Client: This site mixes exposed aromatic rings with acidic side chains and open backbone groups, so a binder has to cover greasy surface without stranding polar atoms away from water. The target is an oxidoreductase molybdopterin-binding domain-containing protein from the Brucella/Ochrobactrum group, possibly a single domain of it.

The target sequence: MIPRNSRHAILLTLVISTFTASFARAQYPALGLLKIETSTGKTLATYSSRELNSAFQTESYQTLTPWTANTERITFRGPALGAVLARHGLAQRAAVQLIAYDDFITEITQEEIRKYSPILAVERNCTKQDVERNTCAPGQQFRPLSMDEFGPVYLVWPFEKLPYNYVPGRNSIWVWFVVAIR

The starting minibinder, 72 residues long: MRTYEVTAKNGKTYILDEDEIASLRNPFFLQAKENGQLPLEPEVFSPSAVIEVLAENPEFLEEFLEEYRARR

Computed backbone of the complex, before any changes:
Amino acid sequence: MIPRNSRHAILLTLVISTFTASFARAQYPALGLLKIETSTGKTLATYSSRELNSAFQTESYQTLTPWTANTERITFRGPALGAVLARHGLAQRAAVQLIAYDDFITEITQEEIRKYSPILAVERNCTKQDVERNTCAPGQQFRPLSMDEFGPVYLVWPFEKLPYNYVPGRNSIWVWFVVAIR
Amino acid sequence: MRTYEVTAKNGKTYILDEDEIASLRNPFFLQAKENGQLPLEPEVFSPSAVIEVLAENPEFLEEFLEEYRARR
């Protein structure tokens, strides 16, 4: 996993040195907007995270992620990636690219989408702490994902249904800060 | 599959794939959370930012790659 003595020094350097360049920010300057594009980059649609919740039937499921403790389960809510692709005529492609606001880009195959049905999560379950801090009202079940939770749009997978070595072997598929799909 | 080149201060060059870059963001994010440093701008965890840190820390990079590649 992680060398014992290097974690603290490495992260401090990362924080200080990295504010400079993002080509994704230049092309997709609004973190809260998701563009659906053709393979050549022509815009087919643009959704805010709120519009994703209203334009599609939302799904929810509780799961682990590679960036939480082994026992920390979060209930995520958002439309299925497959449904968004189908709406825009992209469901017949062998693969799509997801582009993140931090310049991370990965390719997701149609087979993976069909088998595991990942969601473009825009919300998560409210916690007791969220209620205590007035981030959620009493009785409120879901709230928008924060940037610390890789929102506003985070591609999430049903962890326990994935093949044995997908975590960590395919960690790229958990795409943070999604701003484009092409 | 996208690949990334890391030219480290020890003079060696490493080729990483997108799954390795994604996995290397995990310890950086967890350390920031543990230390109360969140929220951070998304660019802090970009592939370029990760590569820059790895170039300065080849022993960490080699240890990670050995462990990661043995598991996948």
């Amino acid at each position: 996993m992680i060398p014992r003595n290097s974690r603290h020094a490495i992260l401090l350097t990362l924080v200080i040195s990295t504010f400079t360049a993002s080509f994704a920010r230049a092309q997709y300057p609004a973190l809260g907007l998701l563009k659906i594009e053709t393979s050549t980059g022509k815009t087919l649609a643009t959704y805010s995270s709120r519009e994703l919740n209203s334009a599609f039937q939302t799904e929810s499921y509780q799961t682990l992620t590679p960036w939480t403790a082994n026992t920390e389960r979060i209930t995520f809510r958002g439309p299925a990636l497959g449904a968004v692709l189908a709406r825009h005529g992209l469901a017949q492609r062998a693969a799509v690219q997801l582009i993140a606001y931090d310049d991370f880009i990965t390719e997701i195959t149609q087979e993976e989408i069909r088998k595991y049905s990942p969601i473009l999560a825009v919300e998560r379950n409210c916690t007791k702490q969220d209620v205590e801090r007035n981030t959620c009202a009493p009785g409120q079940q879901f709230r928008p994902l924060s940037m610390d939770e890789f929102g506003p749009v985070y591609l999430v997978w049903p962890f326990e249904k994935l093949p044995y070595n997908y975590v960590p072997g395919r960690n790229s598929i958990w795409v943070w800060f999604v701003v484009a799909i092409r | 599959m996208r690949t990334y080149e890391v030219t480290a201060k020890n003079g060696k060059t490493y080729i990483l794939d997108e799954d390795e870059i994604a996995s290397l963001r995990n310890p950086f994010f967890l350390q920031a959370k543990e230390n109360g440093q969140l929220p951070l701008e998304p660019e802090v965890f970009s592939p370029s930012a990760v590569i820059e840190v790895l170039a300065e820390n080849p022993e960490f990079l080699e240890e990670f790659l050995e462990e990661y590649r043995a598991r996948r």

Consultant: Every structure and every effect on binding here is a computational prediction, not measured by experiment. Each design is made from the best one so far, the reference, and compared with it.

Client: What happens with E18N, in the binder's first helix?

Consultant: Glu18 hydrogen-bonds to the target's Thr106 and rests against Ser172. With asparagine, the modelled interaction gets stronger, and this design becomes the reference. Asn18 keeps the bond to Thr106, touches the target's Phe104 and adds a hydrogen bond to the backbone of Ile105. A shorter, neutral amide probably suits this strand because it can donate a hydrogen bond as well as accept one.

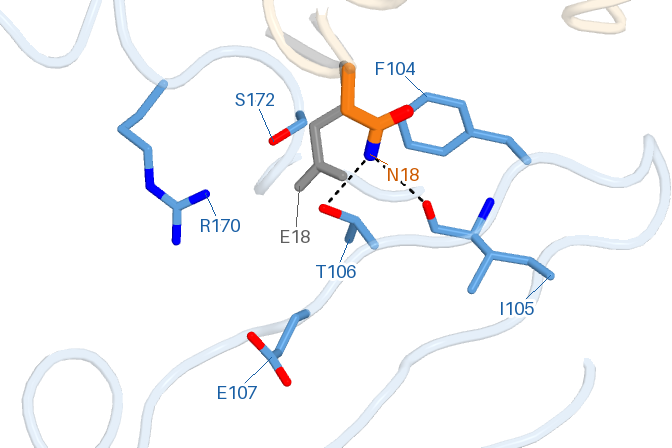
E18N beside target Phe104, Ile105 and Thr106, with the old side chain gray, the new one orange and target residues blue. Each close-up shows one of several predicted models, with close polar atoms joined by dashes; the text goes by what most predictions agree on, which may be fewer bonds.

Client: And F45E, in the loop after that helix?

Consultant: The binder's Phe45 lies against the target's Trp176. The mutation is expected to reduce affinity sharply, so phenylalanine stays. Glu45 only grazes the target's Asp102, the binder shifts, and contacts with target Phe150, Asp148 and Tyr101 disappear. The likely cost is twofold: the tryptophan loses an aromatic partner, and a negative charge arrives near another.

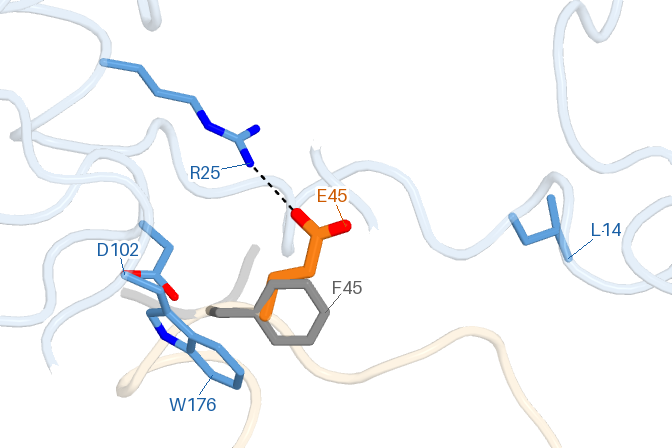
F45E with target Asp102 and Trp176.

Client: What about N26F together with E41D?

Consultant: Asn26, in the first helix, just brushes the target's Pro66, while Glu41 in the loop has no lasting contact. The pair is expected to enhance affinity, and both mutations enter the reference. Phe26 settles against target Trp67, Phe150 and Trp176, Asp41 lightly meets target Arg25, and the pose adjusts. Covering that aromatic cluster is a plausible source of the gain, but this design cannot separate the two mutations.

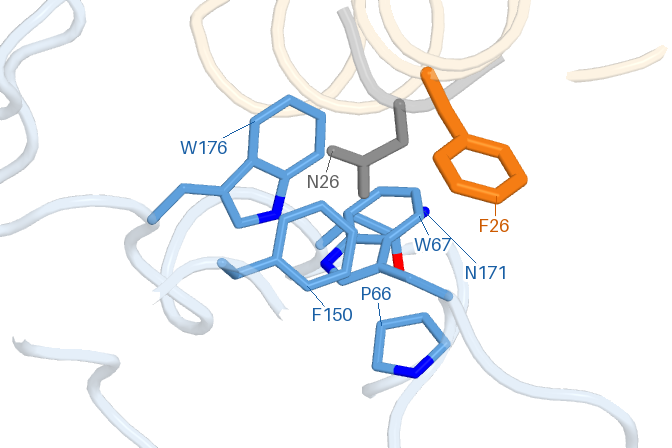
N26F among target Pro66, Trp67, Phe150 and Trp176.

Client: How does D19F fare?

Consultant: Asp19, also in the first helix, sits against the target's Gly169 and Arg170. It hydrogen-bonds to the backbone of Asn171 and Ser172, and to the serine's side chain. The modelled interaction gets much weaker with phenylalanine, which is dropped. The ring still touches this segment, but the hydrogen bonds vanish, the binder moves, and its Asn18 loses the bond to target Ile105. The carboxylate seems to be an anchor that nonpolar bulk cannot replace.

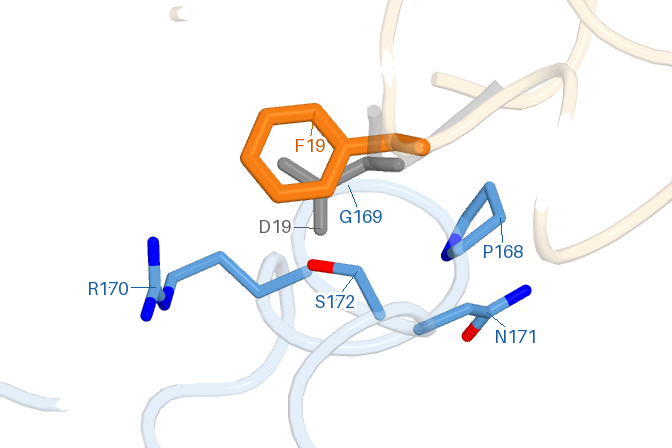
D19F next to target Gly169, Arg170, Asn171 and Ser172.

Client: Back at position 26, what does F26S do?

Consultant: The binder's Phe26 contacts target Trp67, Phe150 and Trp176. Serine is expected to reduce affinity, so the reference stands. Of those rings, Ser26 reaches only Trp67. Since Asp41 is present in both designs, this comparison shows that the phenylalanine itself contributes. Serine, like the original asparagine, is probably too small and polar to span the cluster.

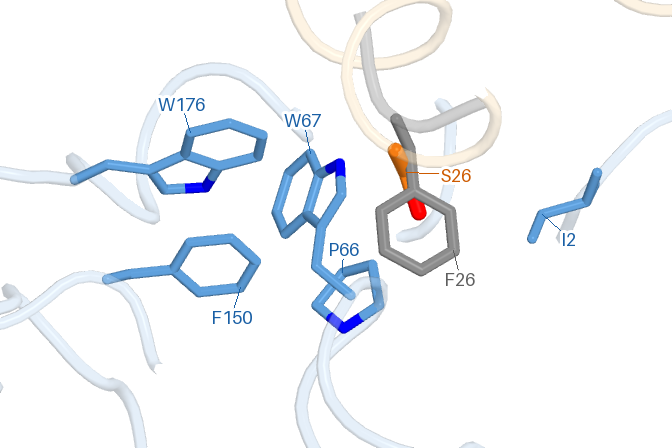
F26S with target Trp67, Phe150 and Trp176.

Client: Suppose L38K and F60I come together.

Consultant: Leu38 in the binder's loop skims the target's Met147 and Asp148, and Phe60 in the third helix touches target Ile2. Predicted affinity is about the same, and neither mutation is kept. Lys38 forms a salt bridge with Asp148, Ile60 has no stable partner, and the pose shifts. A gain may cancel a loss, or both changes may matter little.

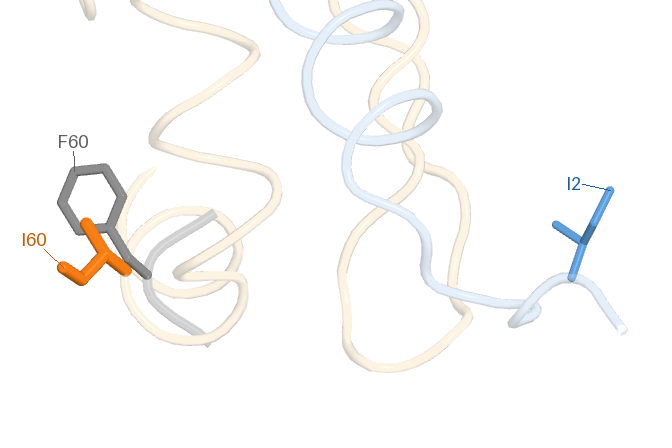
F60I near target Ile2.

Client: What of P27A?

Consultant: Pro27 lies within the first helix and makes no sustained contact with the target. Here the modelled interaction gets stronger, and Ala27 joins the reference. Alanine makes no sustained contact either, but the neighbouring Phe26 now reaches target Trp174, while a few contacts elsewhere lapse. The contacts alone do not settle the reason. Proline lacks the backbone hydrogen that a helix uses, so replacing it may let this helix present its rings better.

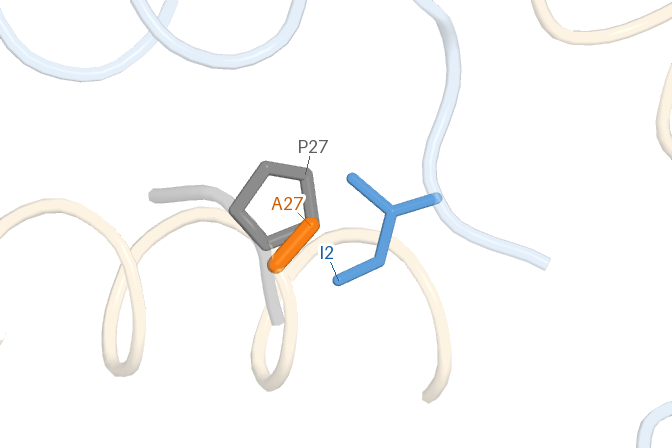
P27A with target Ile2.

Client: Does E43V in the loop change anything?

Consultant: Glu43 has only glancing contact with the target's Ala21, Arg25 and Asp102. Valine leaves the modelled interaction essentially unchanged and is not adopted. It makes similarly faint contact with target Ser22, Arg25 and Asp102, which suggests that the glutamate's charge contributes little.

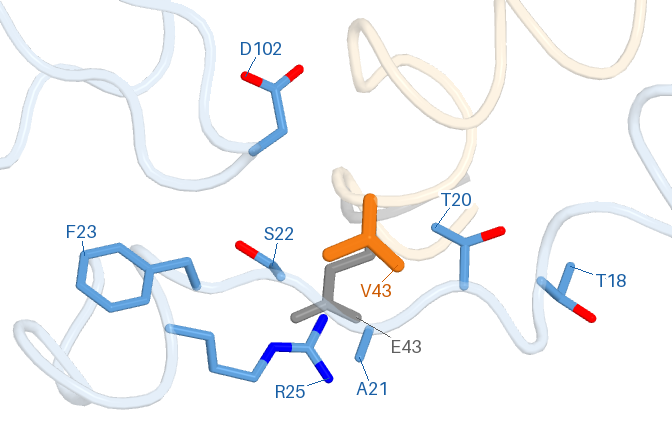
E43V near target Ala21, Ser22, Arg25 and Asp102.

Client: And the slightly larger E43I?

Consultant: Against the same loosely placed Glu43, no real change in affinity is expected, and the reference holds. Ile43 does rest on the target's Ser22, but a small polar partner probably offers isoleucine little greasy surface to bury.

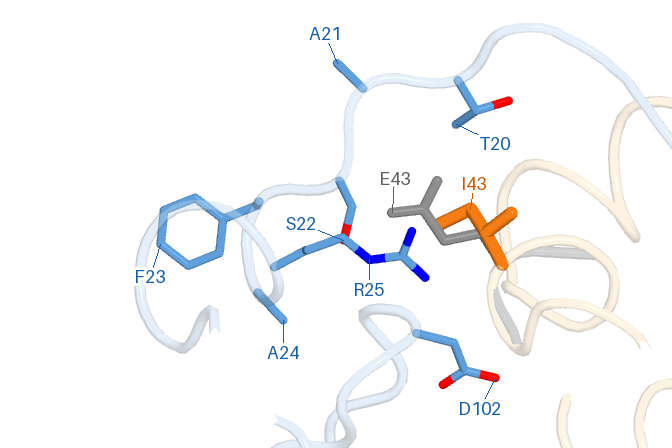
E43I beside target Ser22 and Arg25.

Client: How about Q31R, further along the first helix?

Consultant: Gln31 brushes His8 and Ala9 near the target's amino terminus. The modelled interaction is about as strong as before, so glutamine remains. Arg31 grazes target Pro3 and Arg4 instead, apparently trading one marginal contact for another.

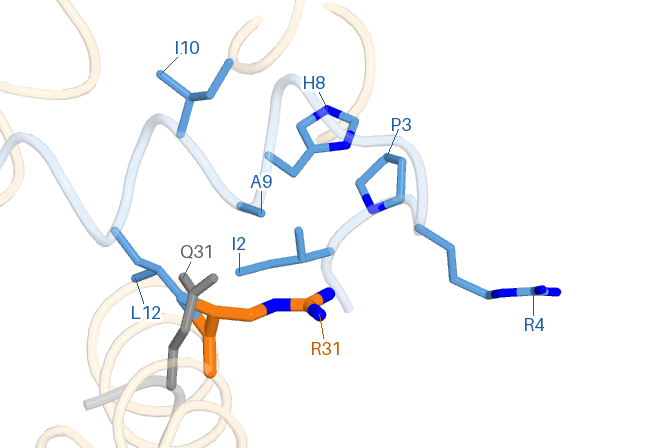
Q31R with target Pro3, Arg4, His8 and Ala9.

Client: What if Q31M is paired with S48I?

Consultant: Gln31 again starts with those light touches, and Ser48, in the binder's second helix, has no regular partner on the target. Expected affinity hardly moves, and the pair is set aside. Met31 lies against target Ile2, Arg7 and Ile10, while Ile48 stays uninvolved. Contacts with this end of the target vary from design to design, so it may be too loosely positioned to reward extra packing.

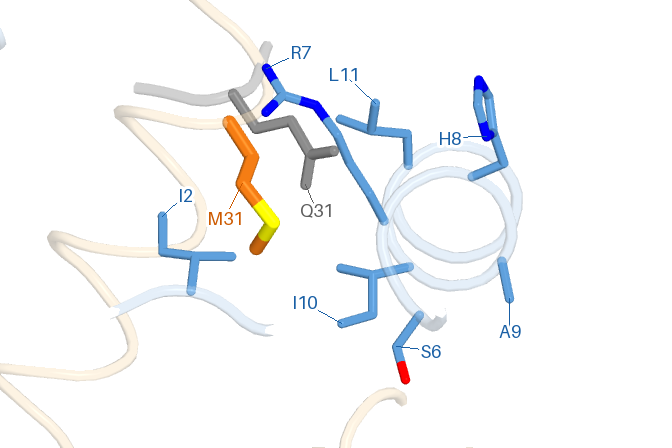
Q31M among target Ile2, Arg7 and Ile10.

Client: What does F29I do?

Consultant: Phe29 projects from the first helix onto the target's Asp148, Phe150 and Trp176. Isoleucine is expected to reduce affinity greatly and is rejected. Ile29 still touches both target rings, but the binder's Phe26 loses Phe150, its Phe45 loses Trp176, and its Leu38 loses Asp148. Hydrophobicity alone seems insufficient. The flat ring probably helps its neighbours fit in a way that a shorter, branched side chain cannot.

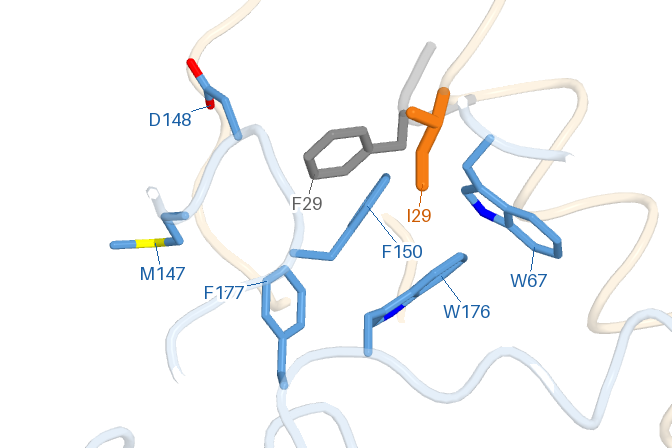
F29I against target Asp148, Phe150 and Trp176.

Client: And E43D, which keeps the charge but shortens the side chain?

Consultant: Glu43 sits at the fringe of target Ala21, Arg25 and Asp102. The modelled interaction gets neither clearly stronger nor weaker, so glutamate stays. Yet Asp43 forms a salt bridge with Arg25 and hydrogen-bonds to the backbone and side chain of target Ser22. Such bonds may only repay the cost of displacing water. Taken with valine and isoleucine, this suggests a tolerant position.

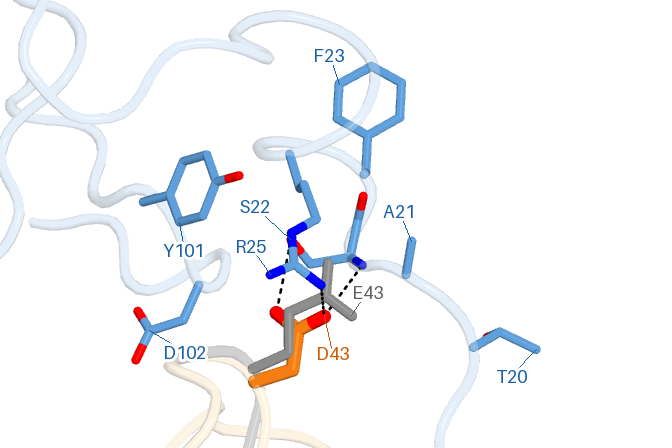
E43D with target Ser22, Arg25 and Asp102.

Client: What comes of N35V?

Consultant: Asn35, toward the end of the first helix, has no persistent target contact. Predicted affinity stays level, and the reference is retained. Val35 finds no partner either, so the added hydrophobic surface presumably goes unused.

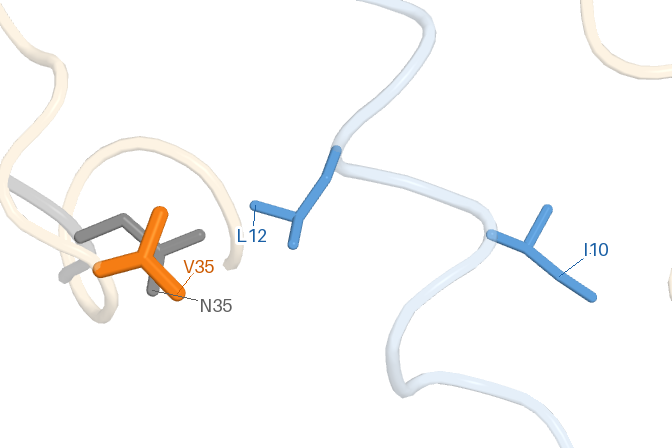
N35V with target Ile10 and Leu12.

Client: How do V44F and E67R do as a pair?

Consultant: In the reference, neither Val44 in the loop nor Glu67 in the third helix holds on to the target. The mutations make no appreciable difference to the modelled interaction and are not carried forward. Phe44 meets the target's Phe19, and Arg67 just reaches its Met1. Both contacts are in the target's amino-terminal stretch, where added contact again seems to count for little.

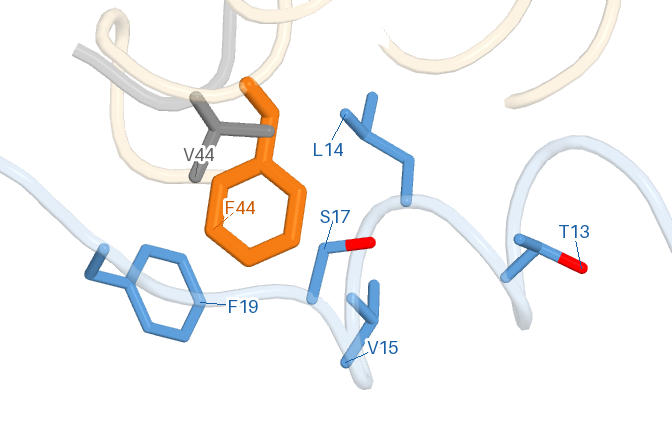
V44F near target Leu14 and Phe19.

Client: What about F29E?

Consultant: This replaces the binder ring that lies on target Asp148, Phe150 and Trp176. The modelled interaction gets far weaker, and Phe29 is kept. The variant cannot be placed reliably on the target, so its contacts are unknown. Like isoleucine, glutamate removes the ring, and it would probably also put a negative charge against aromatic surface and close to Asp148.

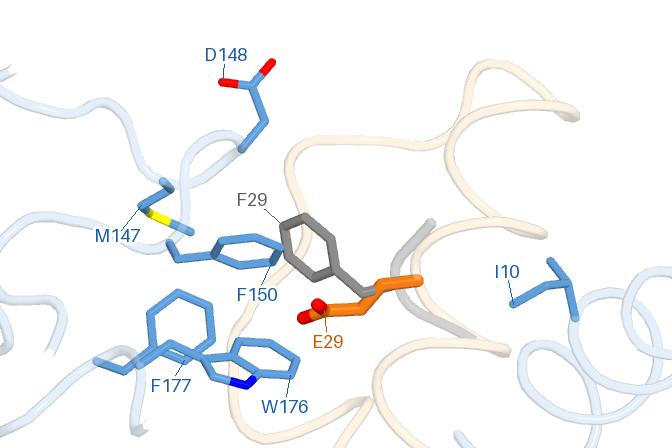
F29E laid onto the earlier design's pose, with target Asp148, Phe150 and Trp176.

Client: And V44T?

Consultant: Val44 has no consistent contact with the target. Threonine is expected to leave affinity much as it is, so valine remains. Thr44 also stays clear, and swapping a methyl for a hydroxyl probably matters little where neither meets the target.

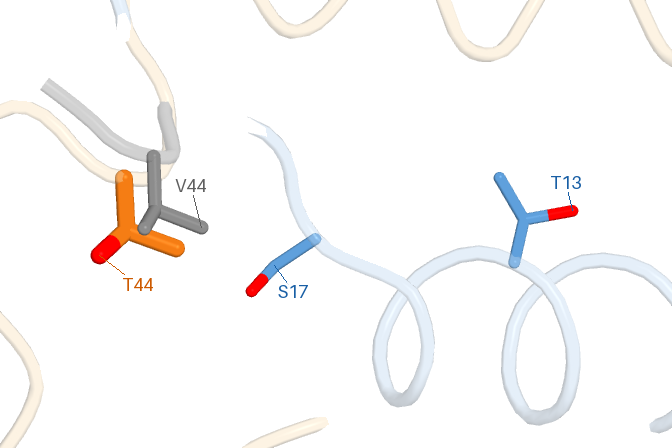
V44T with target Thr13 and Ser17.

Client: Which design comes out best overall?

Consultant: The one carrying E18N, N26F, P27A and E41D. Together these mutations are expected to enhance affinity greatly over the start, and the interface is predicted with confidence, though real binding is untested.

Its sequence: MRTYEVTAKNGKTYILDNDEIASLRFAFFLQAKENGQLPLDPEVFSPSAVIEVLAENPEFLEEFLEEYRARR

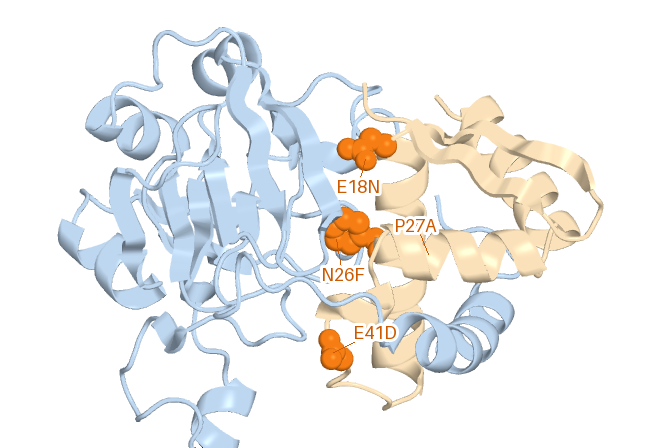
The final complex, with the target pale blue, the binder pale orange and side chains that differ from the start as orange spheres.

Client: So what does this target want from a binder?

Consultant: The predictions favor aromatic rings at binder positions 26, 29 and 45, which together cover the target's Trp67, Phe150, Trp174 and Trp176. They also favor short polar side chains that meet the target's backbone: Asn18 at the strand bearing Ile105 and Thr106, and Asp19 at Asn171 and Ser172. Alanine is preferred to proline at binder position 27, perhaps for the helix's sake. The binder's Arg25 has a salt bridge with target Asp102 in both the starting and final designs, although no mutation tests its worth.

The predictions argue against an acid at binder position 29 or 45, isoleucine at 29, a small polar residue at 26, or a ring in place of Asp19. New salt bridges from the binder's loop and extra packing near the target's amino terminus bring no clear predicted gain, so the priority is to cover the aromatic cluster while keeping the nearby backbone hydrogen bonds intact.